Mutational analysis of a nanobody modelled against a bacterial DUF433 protein

The starting design was a 123-residue nanobody, modelled against a helix-and-loop surface of a bacterial DUF433 domain-containing protein. All structures and outcomes described here were computed, and none was tested by experiment.

Target sequence: MAARSAAGPSLHDLASLVPEVRTVSSRAVIHSDPEILGGTPVFVGTRVPAQALIDYFEGGHSLVEFLEDFPSVKREQAIAALELAKEALLSGATASR

Starting nanobody: QVQLQESGGGLVQAGGSLRLSCTASGRTSSLNAMGWFRQAPGKDREFVAAIILKYGVADNAGSVKGRFTISRDNAKNTVYLQMNSLKPEDTAVYYCAARTLSPSGGRREYEYWGQGTQVTVSS

Structure prediction before any mutation:
Amino acid sequence: MAARSAAGPSLHDLASLVPEVRTVSSRAVIHSDPEILGGTPVFVGTRVPAQALIDYFEGGHSLVEFLEDFPSVKREQAIAALELAKEALLSGATASR
Amino acid sequence: QVQLQESGGGLVQAGGSLRLSCTASGRTSSLNAMGWFRQAPGKDREFVAAIILKYGVADNAGSVKGRFTISRDNAKNTVYLQMNSLKPEDTAVYYCAARTLSPSGGRREYEYWGQGTQVTVSS
């Protein structure tokens, strides 16, 4: 399932707008767990730091290269993480004009 | 310009354990991953396990999952393969391999290879 991209309203309200969404529980794409790498943000279901995805791009490497090196991460999880980063970036840039 | 030196192979009875070591020397700062492959008589070389050195993230072939564990010691430029619950079908030459983060399109295109160490599991 694609990463959750919920906004404000309850899950019930989202279900009325996008019926398929009601099968997607409130799963995070990235989470912190003190038992996993001391709380370092990782892709849910893995021990792969979210930072690794960014490091690969900053180093000039592709999503395909990242997924080959971290096969526990699903492509849709990586895309969802990028969408979260995009939202944060675009929100911050707009607000700080 | 990386050399790999394996150690730890040998003869062991089924159900036993061995630990392989592989130490990298030379220009090791460019390495992204190190791992182990094996080749049994009459078969193609197959992937066993690898670890991404910077993050310590391991990946194991399904055939050894739960029995083999790869680990690293970056200070020593060394990776280890702990092999438990060994079976006769694990008998093979085990090769250490290392690679940079090359955009070779790669299915595990490893650039540097050790000489191999024999592991023989007797029943």

Residues are numbered sequentially along each chain, without an antibody scheme. In CDR2, binder Y55 lay against target P49, A52 and F70 and hydrogen-bonded to target D55, which also formed a salt bridge with binder K54. Binder I52 rested on target D69 and F70, binder V57 on target V48 and F70, and binder D59 on target P71. Target D69 was hydrogen-bonded to N32 of CDR1 and paired with R99 of CDR3, while binder L101 leaned on target Y56 and H61. Each step mutated the best design so far, called the template.

Step 1. Y55M/L101V was predicted to be a large regression from the template. No reliable bound arrangement emerged. Methionine lacked the ring and hydroxyl that binder Y55 had presented to the target, and valine offered less reach toward target Y56 and H61. Either loss could have been responsible.

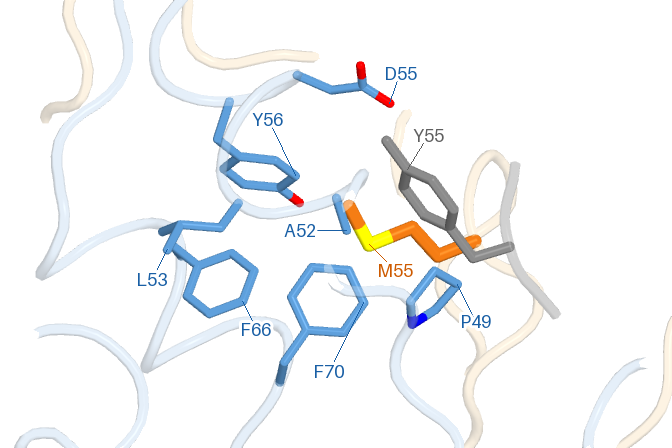
Y55M overlaid on the template's pose near target P49, A52, D55 and F70, with the old side chain gray, the new one orange and target residues blue. In every panel, a dashed line is a polar contact in that particular model; only those that persist from model to model count as bonds in the text.

Step 2. Computationally, the binder carrying N32H bound favorably compared with the template. This CDR1 position gave up its hydrogen bond to target D69 and instead both hydrogen-bonded to and rested against target Y56. An imidazole combines polar nitrogens with a flat face, which plausibly suited a tyrosine partner. The variant became the template.

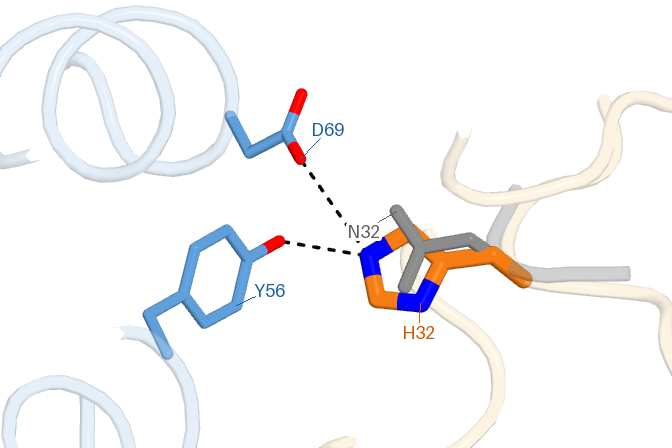
N32H with target Y56 and D69.

Step 3. Y55R/L101I was evaluated and predicted to bind far more weakly than the template. The complex could not be modelled with confidence. Arginine brought a flexible, charged chain to the largely nonpolar patch of target P49, A52 and F70, while isoleucine moved the branch point of binder residue 101. Their effects could not be separated.

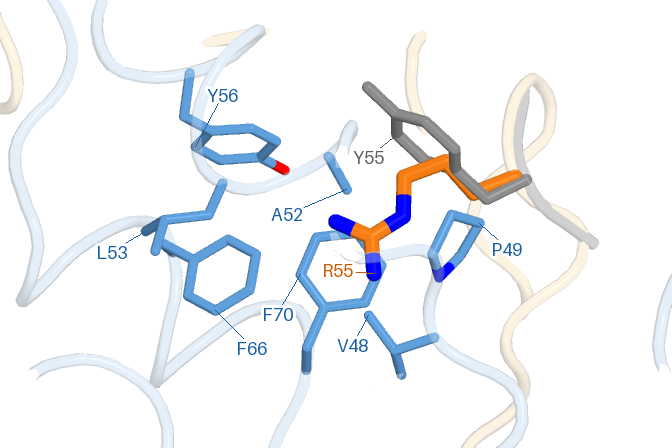
Y55R overlaid on the template's pose near target P49, A52 and F70.

Step 4. Predicted affinity after Y55T/S102A stood far below that of the template, and the binder's placement became uncertain. S102, in CDR3, had only grazed target E65. Suspicion therefore fell mainly on the threonine, which kept a hydroxyl but was probably too short to cover target F70 and reach target D55.

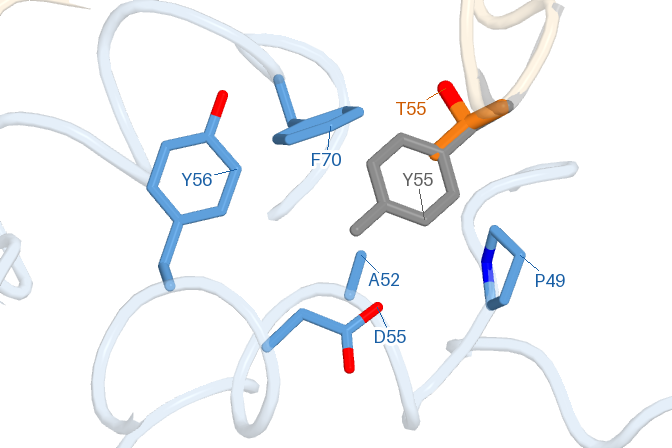
Y55T overlaid on the template's pose near target P49, A52, D55 and F70.

Step 5. When H32P/L101F was applied, modelled contact with the target weakened sharply. No dependable docking remained. Proline removed the imidazole that had engaged target Y56, and phenylalanine added bulk beside target Y56 and H61, but this step alone could not apportion the loss.

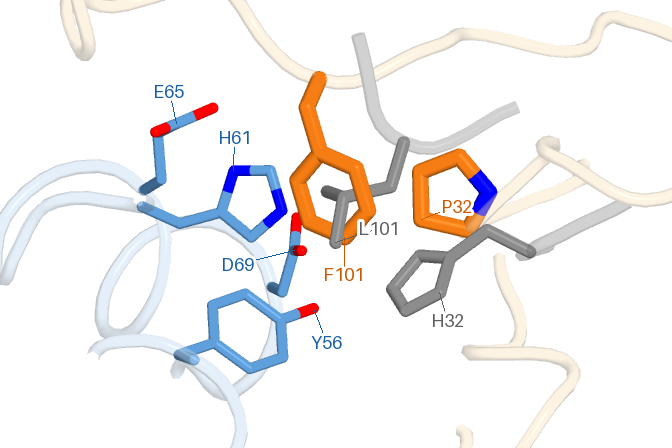
H32P/L101F with target Y56, H61, E65 and D69.

Step 6. R99F in the binder was expected to lower affinity greatly. The arginine had formed a salt bridge with target D69, and without it the model settled on no clear binding mode. A phenyl ring offers a carboxylate neither charge nor hydrogen-bond donors, suggesting that this ion pair was an anchor.

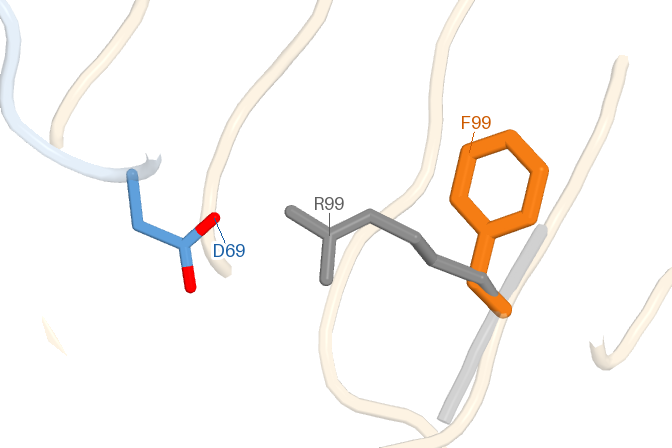
R99F overlaid on the template's pose near target D69.

Step 7. Y55F/G106N registered as a large predicted regression, with no trustworthy complex. Phenylalanine kept the ring but lost the hydroxyl that had bonded to target D55. That bond may have been important, although replacing G106, which had only skimmed target E65, could also have restricted the CDR3 backbone.

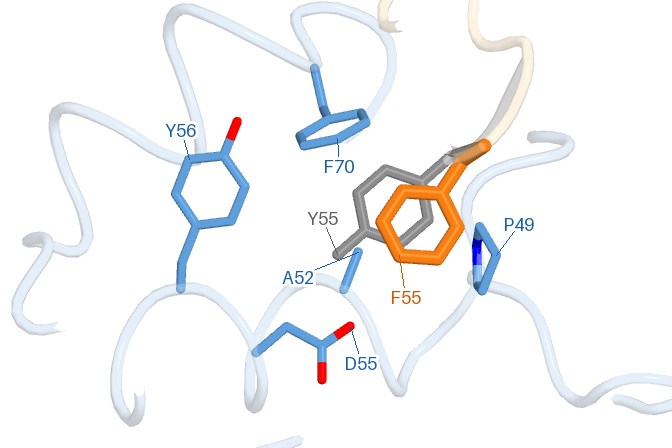
Y55F overlaid on the template's pose near target P49, A52, D55 and F70.

Step 8. In the computation, the binder carrying H32P alone compared very unfavorably with the template. Its position on the target was again unresolved, so proline was sufficient to account for step 5. Besides forfeiting the hydrogen bond and ring contact with target Y56, it may have distorted CDR1.

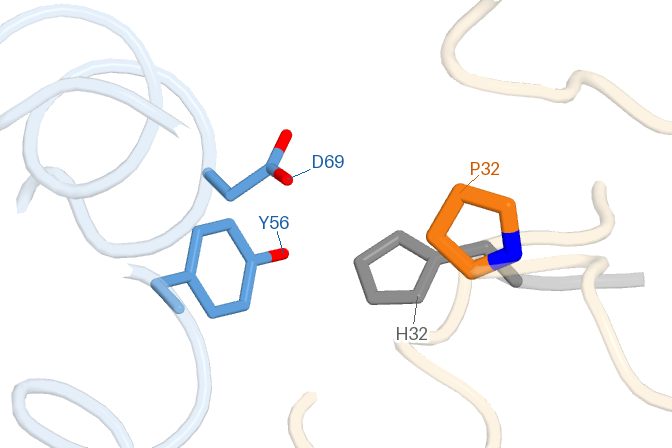
H32P with target Y56 and D69.

Step 9. On evaluation, R108L was predicted to bind more weakly than the template. The CDR3 arginine had brushed target E68 and D69, whereas leucine made no persistent contact. A positive charge near these acids probably helped even without close pairing.

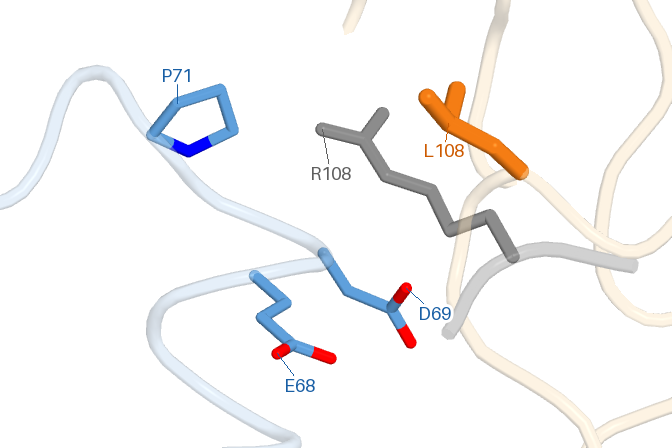
R108L with target E68, D69 and P71.

Step 10. Computed affinity after P103D stood about level with that of the template. This CDR3 residue traded marginal contact with target E65 for equally marginal contact with target G60 and H61, and binder Y55 additionally leaned on target D55. The position seemed tolerant in this context, and the mutation was not carried forward.

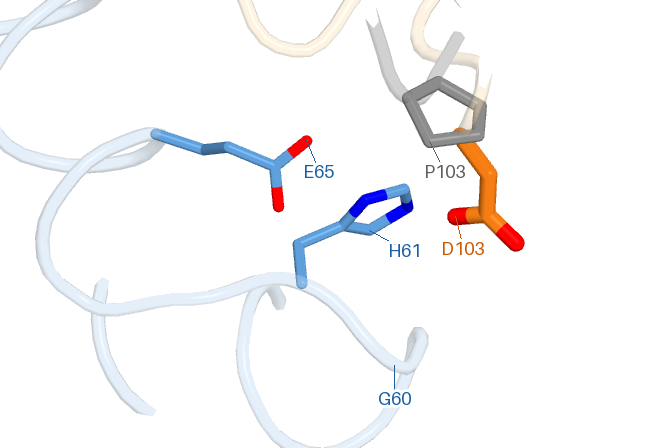
P103D with target G60, H61 and E65.

Step 11. With D59N/L101F applied, predicted contact with the target strengthened. Binder N59 stayed against target P71 and added a hydrogen bond to the backbone of target D69; its amide can donate where aspartate cannot, and it removed a negative charge near an acidic surface. Binder F101 kept its hold on target Y56 and H61 and gained a backbone hydrogen bond to H61. Further along CDR3, P103 settled on target G60, and S104 bonded to target E65 through both backbone and side chain. Neither mutation could be credited alone, and both entered the template.

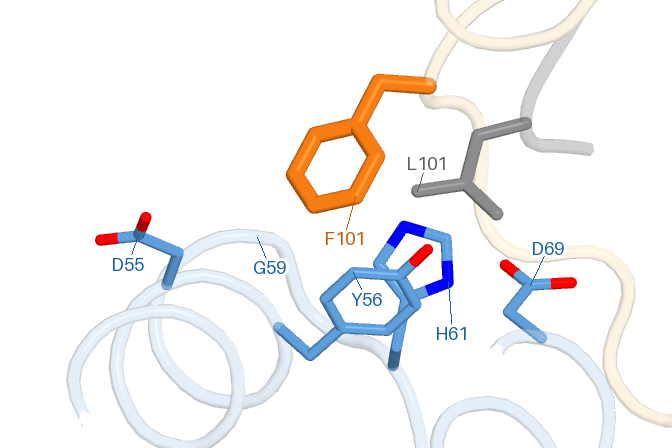
L101F with target D55, Y56, G59, H61 and D69.

Step 12. S102Y was expected to lower the binder's affinity for the target. Serine had lain at the fringe of target H61. The tyrosine met target G59, as did binder F101, but binder P103 left target G60 and binder S104 lost its hydrogen bonds to target E65. The bulky ring apparently shifted the loop, costing more than it gained.

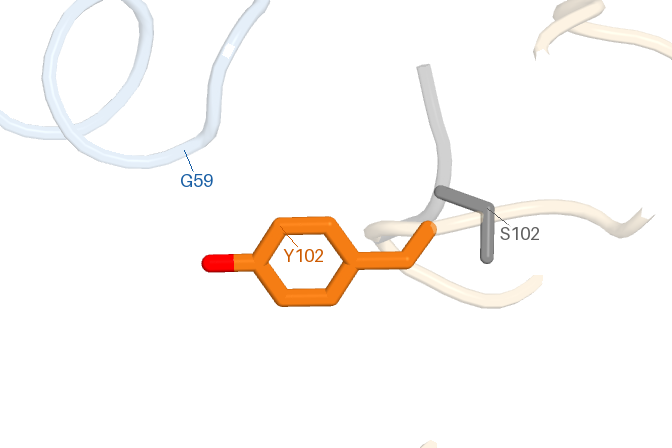
S102Y with target G59.

Step 13. R99L/F101Y amounted to a large predicted regression from the template. No convincing pose was obtained. Leucine could not maintain the salt bridge to target D69, a loss consistent with step 6. The hydroxyl added near target Y56 and H61 could not be judged independently.

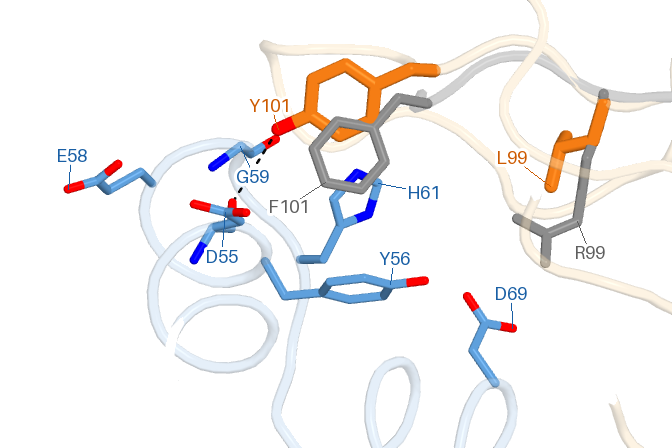
R99L/F101Y with target D55, Y56, H61 and D69.

Step 14. Computationally, the binder carrying Y55N/V57H bound far less favorably than the template and found no well-defined seat. Both mutations made CDR2 more polar where it had covered target V48, P49, A52 and F70. Burying polar groups there was probably costly, and asparagine also lacked the tyrosine's reach toward target D55.

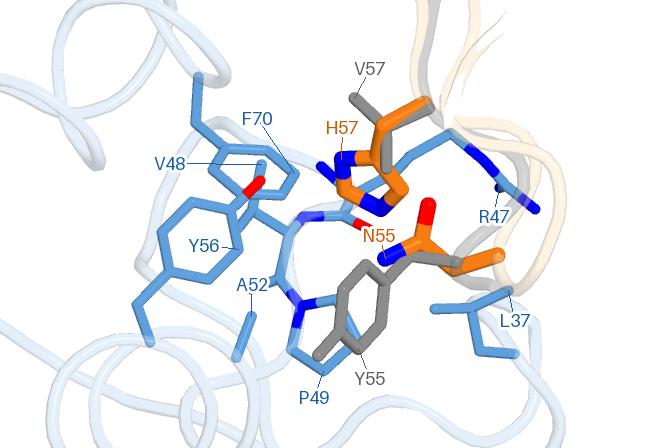
Y55N/V57H overlaid on the template's pose near target V48, P49, A52 and F70.

Step 15. I52R/P103G was evaluated and predicted to bind much more weakly than the template. The modelled complex was too uncertain for contacts to be assigned. Arginine might have complemented target D69, but it replaced a nonpolar contact with target F70. Glycine removed the proline ring from target G60 and H61 and may have loosened CDR3.

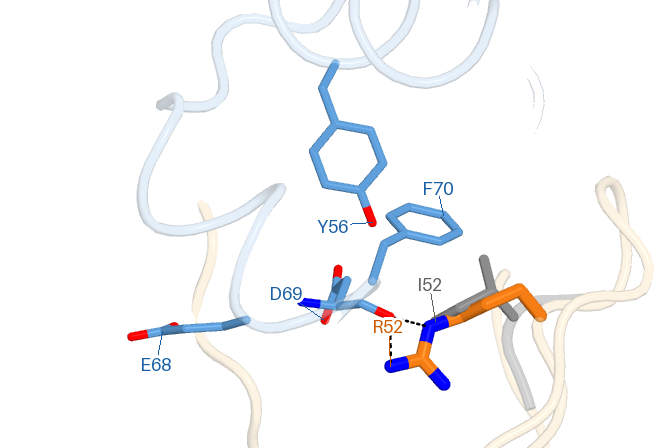
I52R with target Y56, E68, D69 and F70.

Step 16. Predicted affinity after I52F/S102T stood above that of the template. Binder F52 lay against target D69 and F70, as isoleucine had, and T102 remained peripheral to target H61. The only new contact was between binder F101 and target D55, so the contacts explained little of the gain. A broader aromatic face against target F70 was a plausible but unisolated cause. Both mutations were kept.

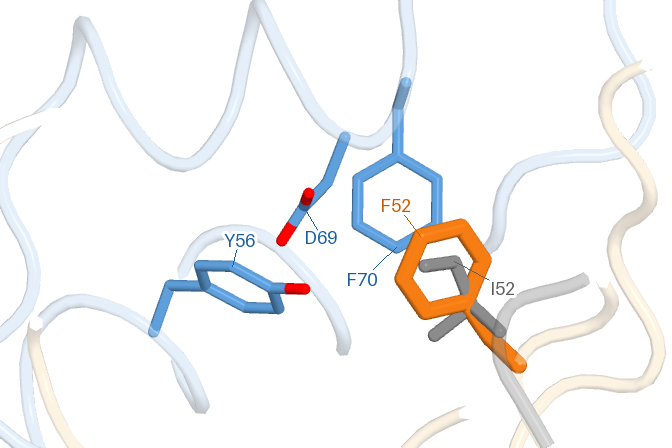
I52F with target Y56, D69 and F70.

The best design overall carried N32H/I52F/D59N/L101F/S102T. Its interface was modelled with confidence, and it was predicted to bind far better than the starting nanobody.

Final nanobody: QVQLQESGGGLVQAGGSLRLSCTASGRTSSLHAMGWFRQAPGKDREFVAAIFLKYGVANNAGSVKGRFTISRDNAKNTVYLQMNSLKPEDTAVYYCAARTFTPSGGRREYEYWGQGTQVTVSS

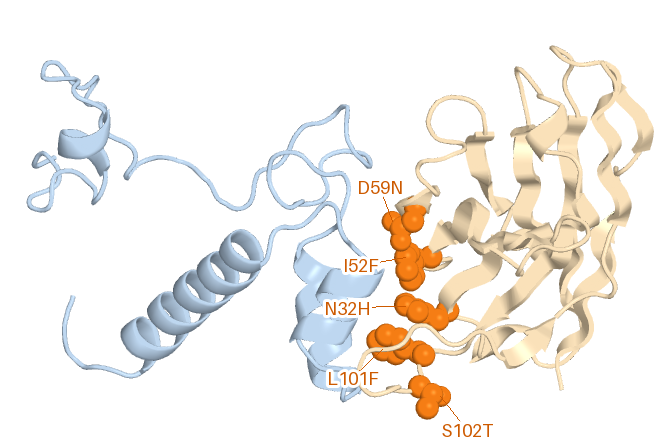
The final complex, with the target pale blue, the binder pale orange and side chains differing from the start shown as orange spheres.

Taken together, the predictions favored a binder that covered the target's nonpolar patch and supplied donors or positive charge to the surrounding acids. In CDR2, this meant F52 and V57 against target F70, and a tyrosine at position 55 spanning target P49, A52 and F70 while bonding to target D55. Every variant lacking that tyrosine fared far worse, although each carried a second mutation. Binder K54 also paired with target D55 but was never varied. Target D69 was best served by binder R99, with neutral N59 at its backbone and R108 nearby at target E68. Target Y56 and H61 were well matched by rings, with binder H32 on the former and F101 on both. A small residue at binder position 102 was compatible with S104 and G105 hydrogen-bonding to target E65.

The predictions disfavored proline at binder position 32, nonpolar replacements for R99 or R108, and the bulk of tyrosine at 102. Less certainly, because the mutations came in pairs, they also argued against replacing Y55 or placing charged or polar side chains at binder positions 52 and 57.